Scientist: One arginine stands out on this target, an IclR-ED domain-containing protein from Pseudomonas: it puts a positive charge in a site rich in nonpolar side chains. What meets it?
The target sequence is MLIEVAQGWKPIQYKLETGVEVPLYAGAAGKAVLAHLAPEFADGLTLNRFTEATIVSHSALQADLLAIRERGWSQGDGERVLGAFGIGVPFFVDGQVAGSLSATIAQYRKQDCDVAALVDHMKLATSRISRLLSLGIAPAQGGSGQ
The starting binder sequence is MSRKRDFLIMFEEDQFIEIFFPPSESSKRLDESQLAAIFKIIEDLFESAKEFPVDPDVLREKFREAIRRLLR

Modelled complex:
């Protein structure tokens, strides 16, 4: 029932615009953040199935999170909604994951999409976002940041 | 222990952009200026990204609406 919070993130987030619950463990946007949270956080999740493509094994999830950390971006193919393909890129403040940016298209468009180019563009954007947020958090005199 | 903000910007078509913003315990609150700057960065990205075509007028309108909702 109760869900442990890691660095302010919950296993399920509410979207302000739609009111839809979005899990951190299914879909590119959530996994981009989850990959950079404390490793044991993902092990404590209850992995509910949304589709036949949802990762519902903790060992499979950890393997995917490792791949995300190694390549620097996430992907999800039908994990929340069948027929949707998503790409996610995290952004950081003071070395801590602060959020993510993701782009989702219909799965049938995947083979006509230059995914590497999209990832590169998105990494440029998240780098600018990370810098913007880091400058906005620049320490005041005598204080420590969180 | 903290306030959380998640945001999704959806388009009328079969594609969307999703942003997960910093949790409140990061001591970071985004004001209107920061939100506008973040959305401008994203707007510039997707205006140039042929891999994710979007009508720029629709994108700007969606971002304007998103800022209003986030500040409420």
């Amino acid at each position: 029932m109760l869900i442990e919070v890691a660095q302010g993130w919950k296993p399920i987030q509410y979207k302000l615009e739609t009111g839809v619950e979005v899990p951190l463990y299914a879909g590119a946007a959530g996994k981009a953040v989850l990959a950079h949270l404390a490793p044991e956080f993902a092990d404590g999740l209850t992995l509910n199935r949304f589709t036949e493509a949802t990762i519902v094994s903790h060992s499979a999830l950890q393997a995917d999170l490792l791949a995300i950390r190694e390549r620097g971006w996430s992907q999800g193919d039908g994990e929340r909604v069948l027929g949707a393909f998503g790409i996610g890129v995290p952004f950081f403040v003071d070395g801590q994951v602060a959020g993510s940016l993701s782009a989702t298209i219909a799965q049938y468009r995947k083979q006509d999409c230059d995914v590497a180019a999209l990832v590169d563009h998105m990494k440029l954007a998240t780098s600018r976002i990370s810098r913007l947020l880091s400058l906005g958090i620049a320490p005041a005199q005598g204080g420590s940041g969180q | 222990m903290s306030r959380k903000r998640d945001f999704l910007i959806m388009f009328e078509e079969d594609q969307f952009i999703e942003i997960f913003f910093p949790p409140s315990e990061s001591s970071k609150r985004l004001d209107e200026s920061q939100l506008a700057a973040i959305f401008k960065i994203i707007e510039d990205l997707f205006e140039s990204a042929k891999e994710f075509p979007v009508d720029p007028d629709v994108l700007r309108e969606k971002f304007r609406e998103a800022i209003r909702r986030l500040l409420r």

Colleague: That arginine is target R109. Binder D14 forms a salt bridge with it, and Q15 hydrogen-bonds to it. Binder strand 2 also pairs, backbone to backbone, with target S100, S102 and T104, while binder helix 1 covers nonpolar target residues such as I129 and L132. All of this is computed, not measured: a structure prediction model builds each complex, and its scoring of the interface decides whether a mutation helps or hurts. Whether any design really binds is unknown.

Scientist: Take Q15→R + I19→L, both in strand 2. Q15 touches target I105 as well as R109, and I19 barely reaches S100 and L101. How does the design fare?

Colleague: It is predicted to be tolerated, about level with the starting design, which stays the current lead. R15 keeps I105 but now sits near R109 with the same charge, while L19 reaches target F91. That new nonpolar contact may offset the repulsion.

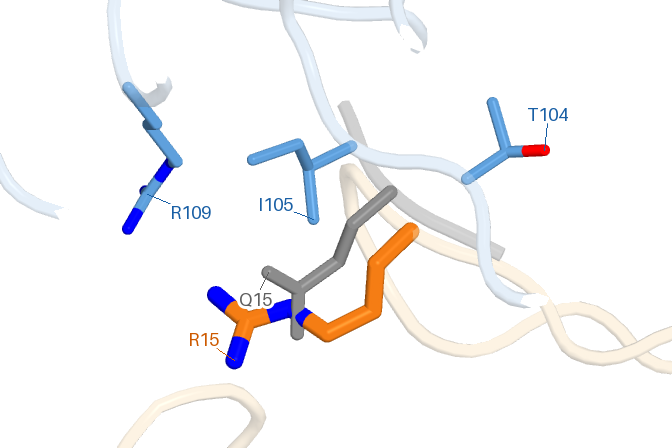
Close-up of Q15→R, with the old side chain gray, the new one orange, and target residues T104, I105 and R109 blue. Each close-up shows one of several predicted models, with close polar atoms joined by dashes; the description keeps to bonds found in a majority of the models.

Scientist: What about D6→E + F20→L? D6, in strand 1, hydrogen-bonds to the backbone of target Y14. F20, in strand 2, touches a nonpolar group including W9, V22, L24, A29 and V33.

Colleague: Predicted binding is about the same, so the lead doesn't change. E6 only grazes Y14 and L16, and L20 keeps V33 plus the backbone bond with S100. Both swaps preserve the character of the side chain, charged or nonpolar, which may be why they pass.

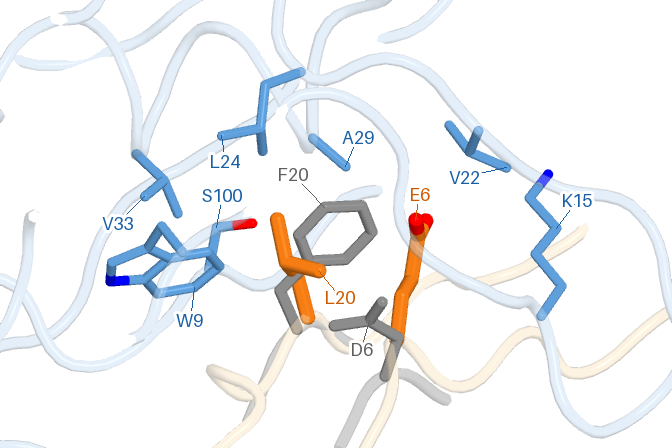
Close-up of F20→L and D6→E, with target residues including W9, V22, L24, A29 and V33.

Scientist: Next, L8→Y + E51→N. L8, in strand 1, lies against target K15. E51, in a loop, touches C113, D114 and L118, although its charge matches that of D114.

Colleague: This one is predicted to bind worse, and the current lead stands. Y8 still touches K15. N51 removes the like charge but only skims D112, C113 and D114, so losing L118 may cost more than the relief gains. The two mutations can't be separated here.

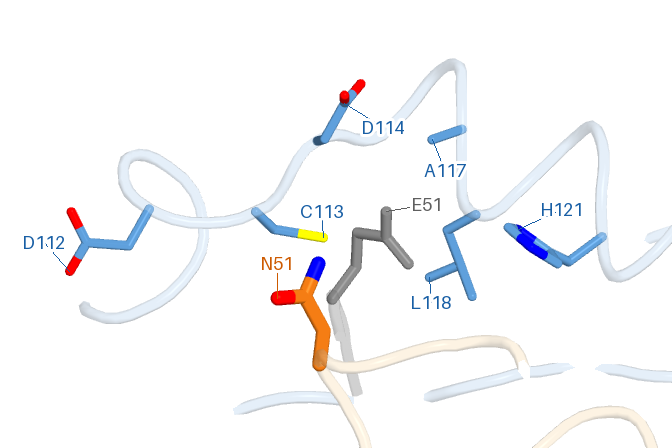
Close-up of E51→N, with target residues including C113, D114, L118 and H121.

Scientist: And F46→W + A49→M? F46, in helix 1, touches target A103; A49, in the loop after it, barely meets H121.

Colleague: The modelled interface deteriorates, so neither mutation is kept. Yet W46 still touches A103, and M49 gains L118 and a firmer contact with H121. The local contacts don't explain the drop.

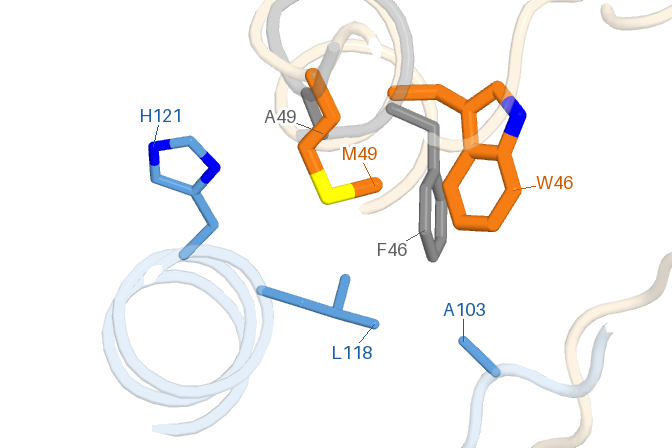
Close-up of A49→M and F46→W, with target residues A103, L118 and H121.

Scientist: Now two loop positions, P22→S + K28→R. P22 rests on target A98, and K28 on I137.

Colleague: That pair is predicted to be tolerated, neither better nor worse, and the lead remains the starting design. S22 keeps A98 and adds a backbone hydrogen bond with it. R28 keeps both its positive charge and its contact with I137, so little of substance is lost.

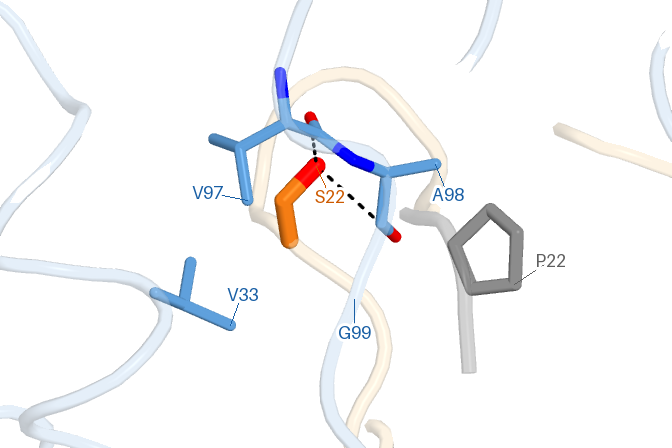
Close-up of P22→S, the old binder laid onto the new pose, with target residues V33, V97, A98 and G99.

Scientist: Consider E25→H + L45→F. E25 is a loop residue just brushing target G8. L45, in helix 1, sits against H121, M122 and A125.

Colleague: Predicted binding is weaker, and the current lead holds. H25 has no steady contact. F45 keeps A125 but swaps H121 and M122 for L124 and R128; the larger aromatic ring probably doesn't fit where leucine did.

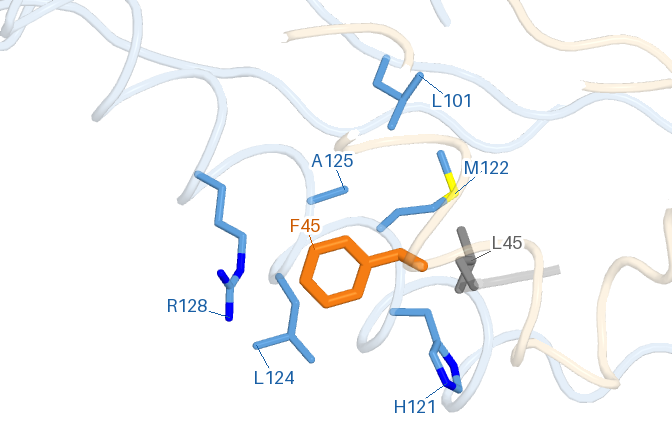
Close-up of L45→F, with target residues including H121, M122, L124, A125 and R128.

Scientist: Position 15 again, in Q15→M + P23→N. Q15 has its I105 contact and R109 hydrogen bond to lose; P23, in a loop, touches target G8 and W9.

Colleague: The combination is predicted to be damaging, so it is dropped. M15 keeps I105 but not R109, and N23 has no steady contact. A nonpolar methionine side chain can't replace glutamine's hydrogen bond, which may be part of the cost.

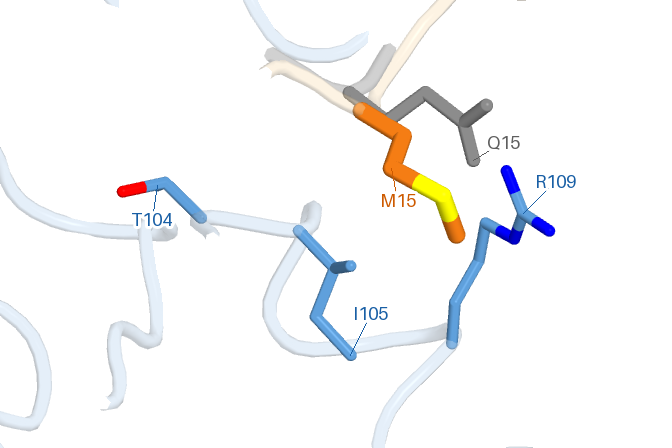
Close-up of Q15→M, with target residues T104, I105 and R109.

Scientist: How about charge changes in strand 2, E18→K + F20→D? E18 bridges to target K15 and R80 and touches A29, while F20 lies in its nonpolar group.

Colleague: The design is predicted to bind worse, and the lead is unchanged. K18 and D20 keep their backbone bonds with S102 and S100, but the side-chain contacts go. A positive charge near K15 and R80, and a negative one among nonpolar residues, are both likely liabilities.

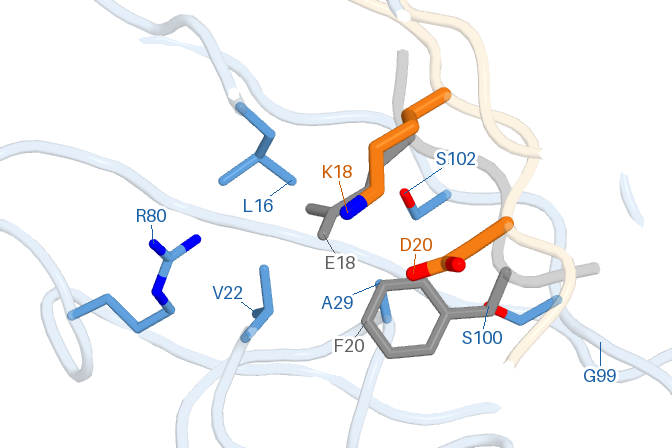
Close-up of F20→D and E18→K, with target residues including V22, A29, R80, S100 and S102.

Scientist: Then L8→F + F20→V, which trades one nonpolar side chain for another at each place. L8 touches K15, and F20 the group around V33.

Colleague: No real change in predicted binding, so the current lead stays. F8 shifts to target L16, and V20 holds A29 and V33. Staying nonpolar seems to be enough at both positions.

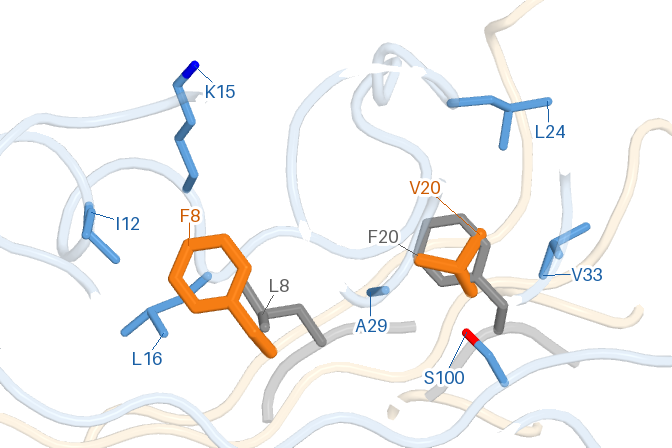
Close-up of F20→V and L8→F, with target residues including K15, L16, A29, V33 and S100.

Scientist: What does E18→Q + K28→W do? E18 has its salt bridges with K15 and R80, and K28 its contact with I137.

Colleague: It is predicted to be damaging, and the lead stands. W28 still touches I137, but Q18 keeps only its backbone pairing with S102. Neutral glutamine can't form a salt bridge, a plausible reason, though K28→W may contribute.

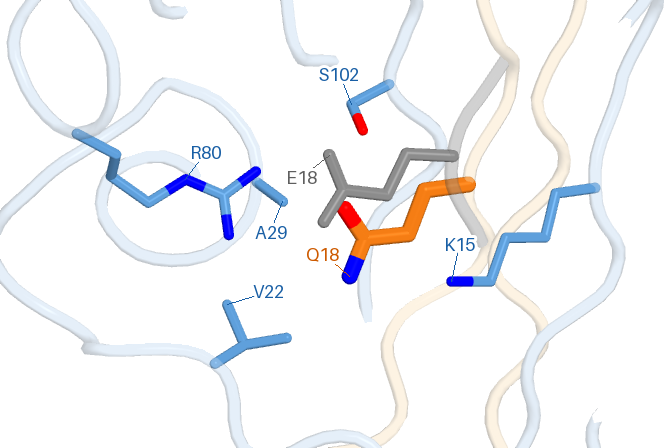
Close-up of E18→Q, with target residues K15, V22, A29, R80 and S102.

Scientist: Try R5→Y + F20→L. R5, in strand 1, has no steady target contact, and F20 is the same nonpolar anchor as before.

Colleague: This pair is predicted to be advantageous and becomes the current lead. Y5 forms backbone hydrogen bonds with G19 and V20 and touches V22, L24 and V33; L20 keeps V22 and A29. Since F20→L was merely tolerated alongside D6→E, the aromatic Y5 is the likelier source of the gain, but nothing isolates it.

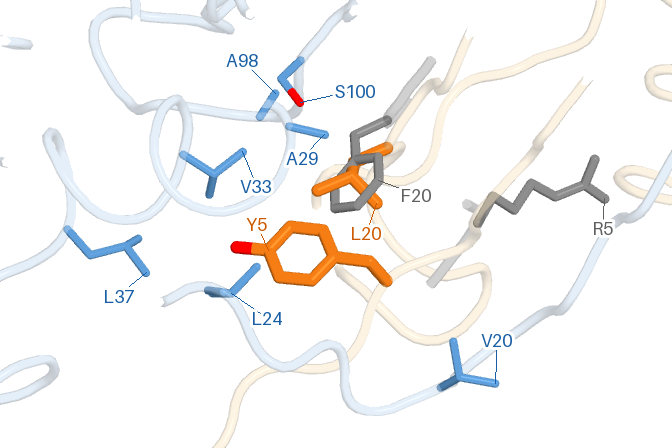
Close-up of F20→L and R5→Y, with target residues including V20, L24, A29 and V33.

Scientist: On that lead, F7→L + R69→D. F7, in strand 1, pairs through its backbone with target E17. R69, in helix 2, hydrogen-bonds to the backbone of L16.

Colleague: Predicted binding is stronger again, so both mutations are carried forward in a new lead. L7 keeps the E17 pairing, and D69 hydrogen-bonds to Y14 instead. Nearby, M10 and V54 now reach target I12. The better contacts around I12 and Y14 may explain the gain, but credit can't be divided.

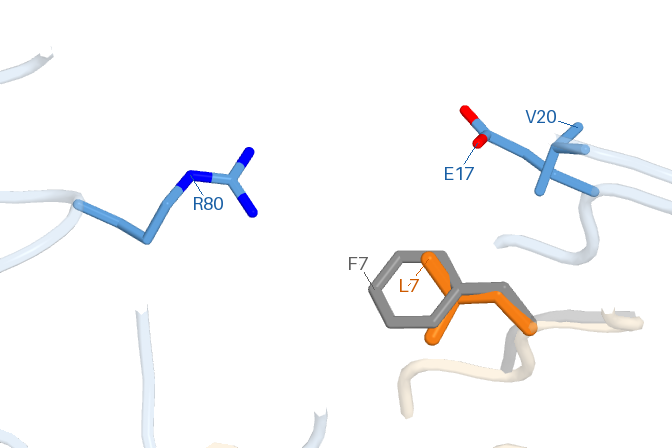
Close-up of F7→L, with target residues E17, V20 and R80.

Scientist: E18→Q returns with K62→I. In this lead E18 touches A29 and pairs with S102, without the salt bridges; K62, in helix 2, touches I12 and Y14.

Colleague: The modelled interface deteriorates, and the lead is retained. I62 keeps both contacts, but Q18 loses A29, and M10 lets go of I12 and Y14. The loss of nonpolar contact probably matters, whichever mutation causes it.

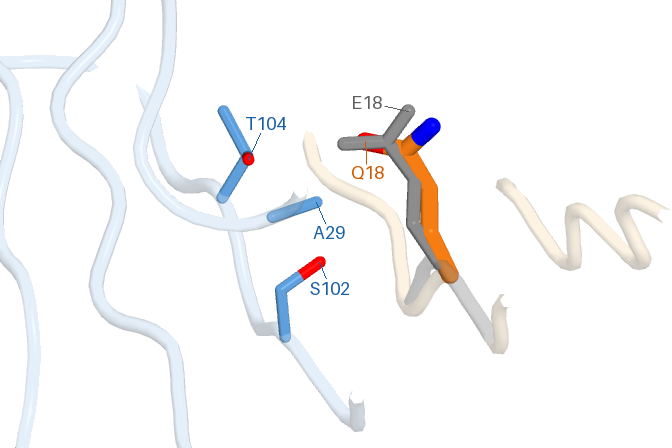
Close-up of E18→Q, with target residues A29, S102 and T104.

Scientist: Next is L7→M + A66→R. L7 has its backbone pairing with E17, and A66, in helix 2, rests on Y14.

Colleague: Much worse, by prediction; the current lead stays. M7 even gains contact with target L2 and E17, but R66 leaves Y14 for L16, and M10 and F11 lose Y14 too. A large charged side chain replacing a small alanine is the likelier problem, though unproven.

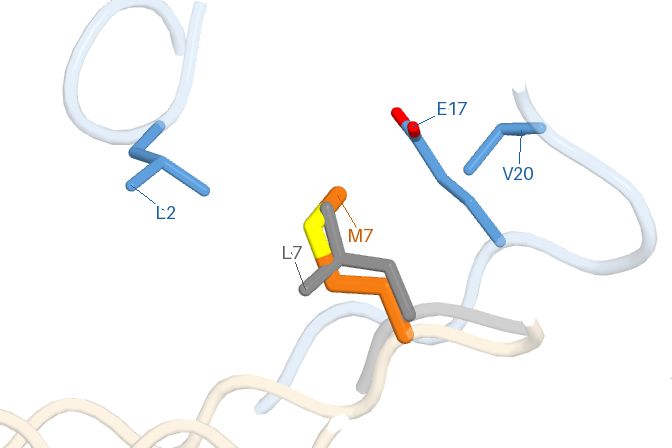
Close-up of L7→M, with target residues L2, E17 and V20.

Scientist: And M10→F + I17→V? M10, in strand 1, touches I12 and Y14; I17, in strand 2, barely meets L101 and S102.

Colleague: That is predicted to be severely damaging, so the lead is kept. F10 holds Y14 but loses I12, V17 is no closer than before, and E51 loses A117 and L118. These changes look too modest to explain so large a drop.

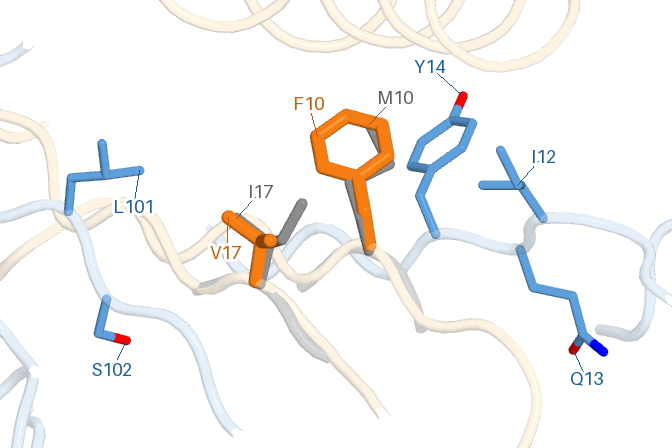
Close-up of M10→F and I17→V, with target residues I12, Q13, Y14, L101 and S102.

Scientist: Q15→L + A49→F, then. Q15 still serves I105 and R109, and A49 touches H121.

Colleague: Predicted binding is far weaker, and the lead survives. F49 adds A117 and L118, yet L15 barely touches T104 and gives up both I105 and R109. Leucine can't make that hydrogen bond, a likely part of the loss.

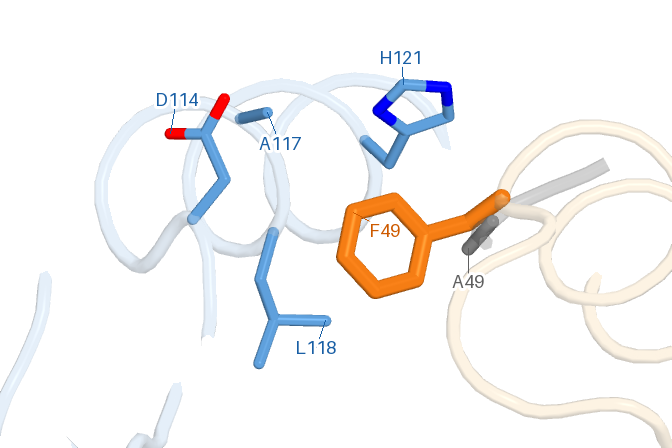
Close-up of A49→F, with target residues D114, A117, L118 and H121.

Scientist: What of E18→Q + P22→V? E18 touches A29, and P22 touches A98.

Colleague: Again the design is predicted to be much worse, and the lead is unchanged. V22 gains V33 and a backbone bond with A98, but Q18 loses A29, and at the far end S2 loses E21. The local gains evidently don't compensate.

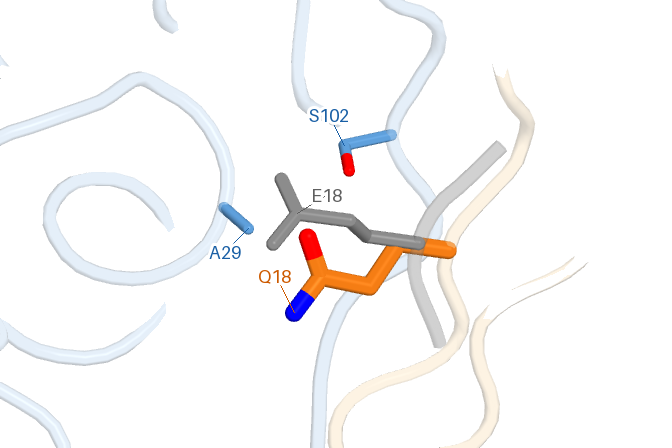
Close-up of E18→Q, with target residues A29 and S102.

Scientist: So which design is the overall best?

Colleague: The lead carrying R5→Y, F7→L, F20→L and R69→D. Its predicted binding is far stronger than the starting design's.
The final binder sequence is MSRKYDLLIMFEEDQFIEILFPPSESSKRLDESQLAAIFKIIEDLFESAKEFPVDPDVLREKFREAIRDLLR

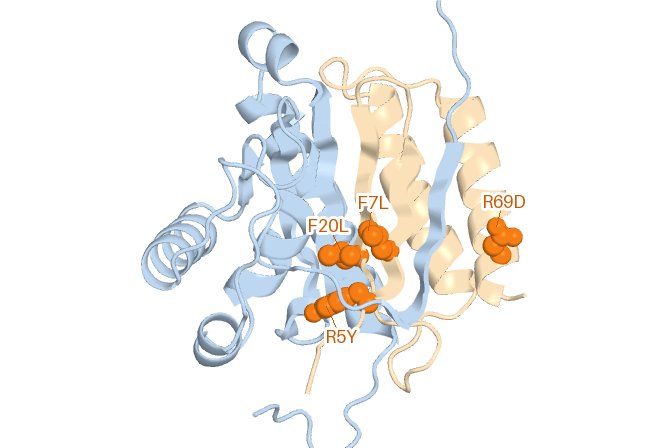
The whole final complex, with the target pale blue, the binder pale orange, and the side chains that differ from the start shown as orange spheres.

Scientist: What does this target want from a binder?

Colleague: The predictions favor a negative D14 and a hydrogen-bonding Q15 facing R109. Arginine at 15 is tolerated, but methionine and leucine both appear in weaker designs. They favor glutamate at 18: glutamine does worse with three different partners, though never alone. Position 20 accepts phenylalanine, leucine or valine beside A29 and V33, while aspartate coincides with a loss. Tyrosine at 5 suits the nonpolar patch around L24 and V33.

Around I12 and Y14, they favor M10, a small A66 and D69. In helix 1, L45 looks better than phenylalanine against H121 and M122, and A49 better than larger side chains, even ones that add contacts. Positions 22 and 28 accept serine and arginine together. What to avoid is charge among the nonpolar residues, lost polar partners at R109, and added bulk at 45, 49 or 66. Since every mutation came in a pair, each of these lessons is a lead to test singly.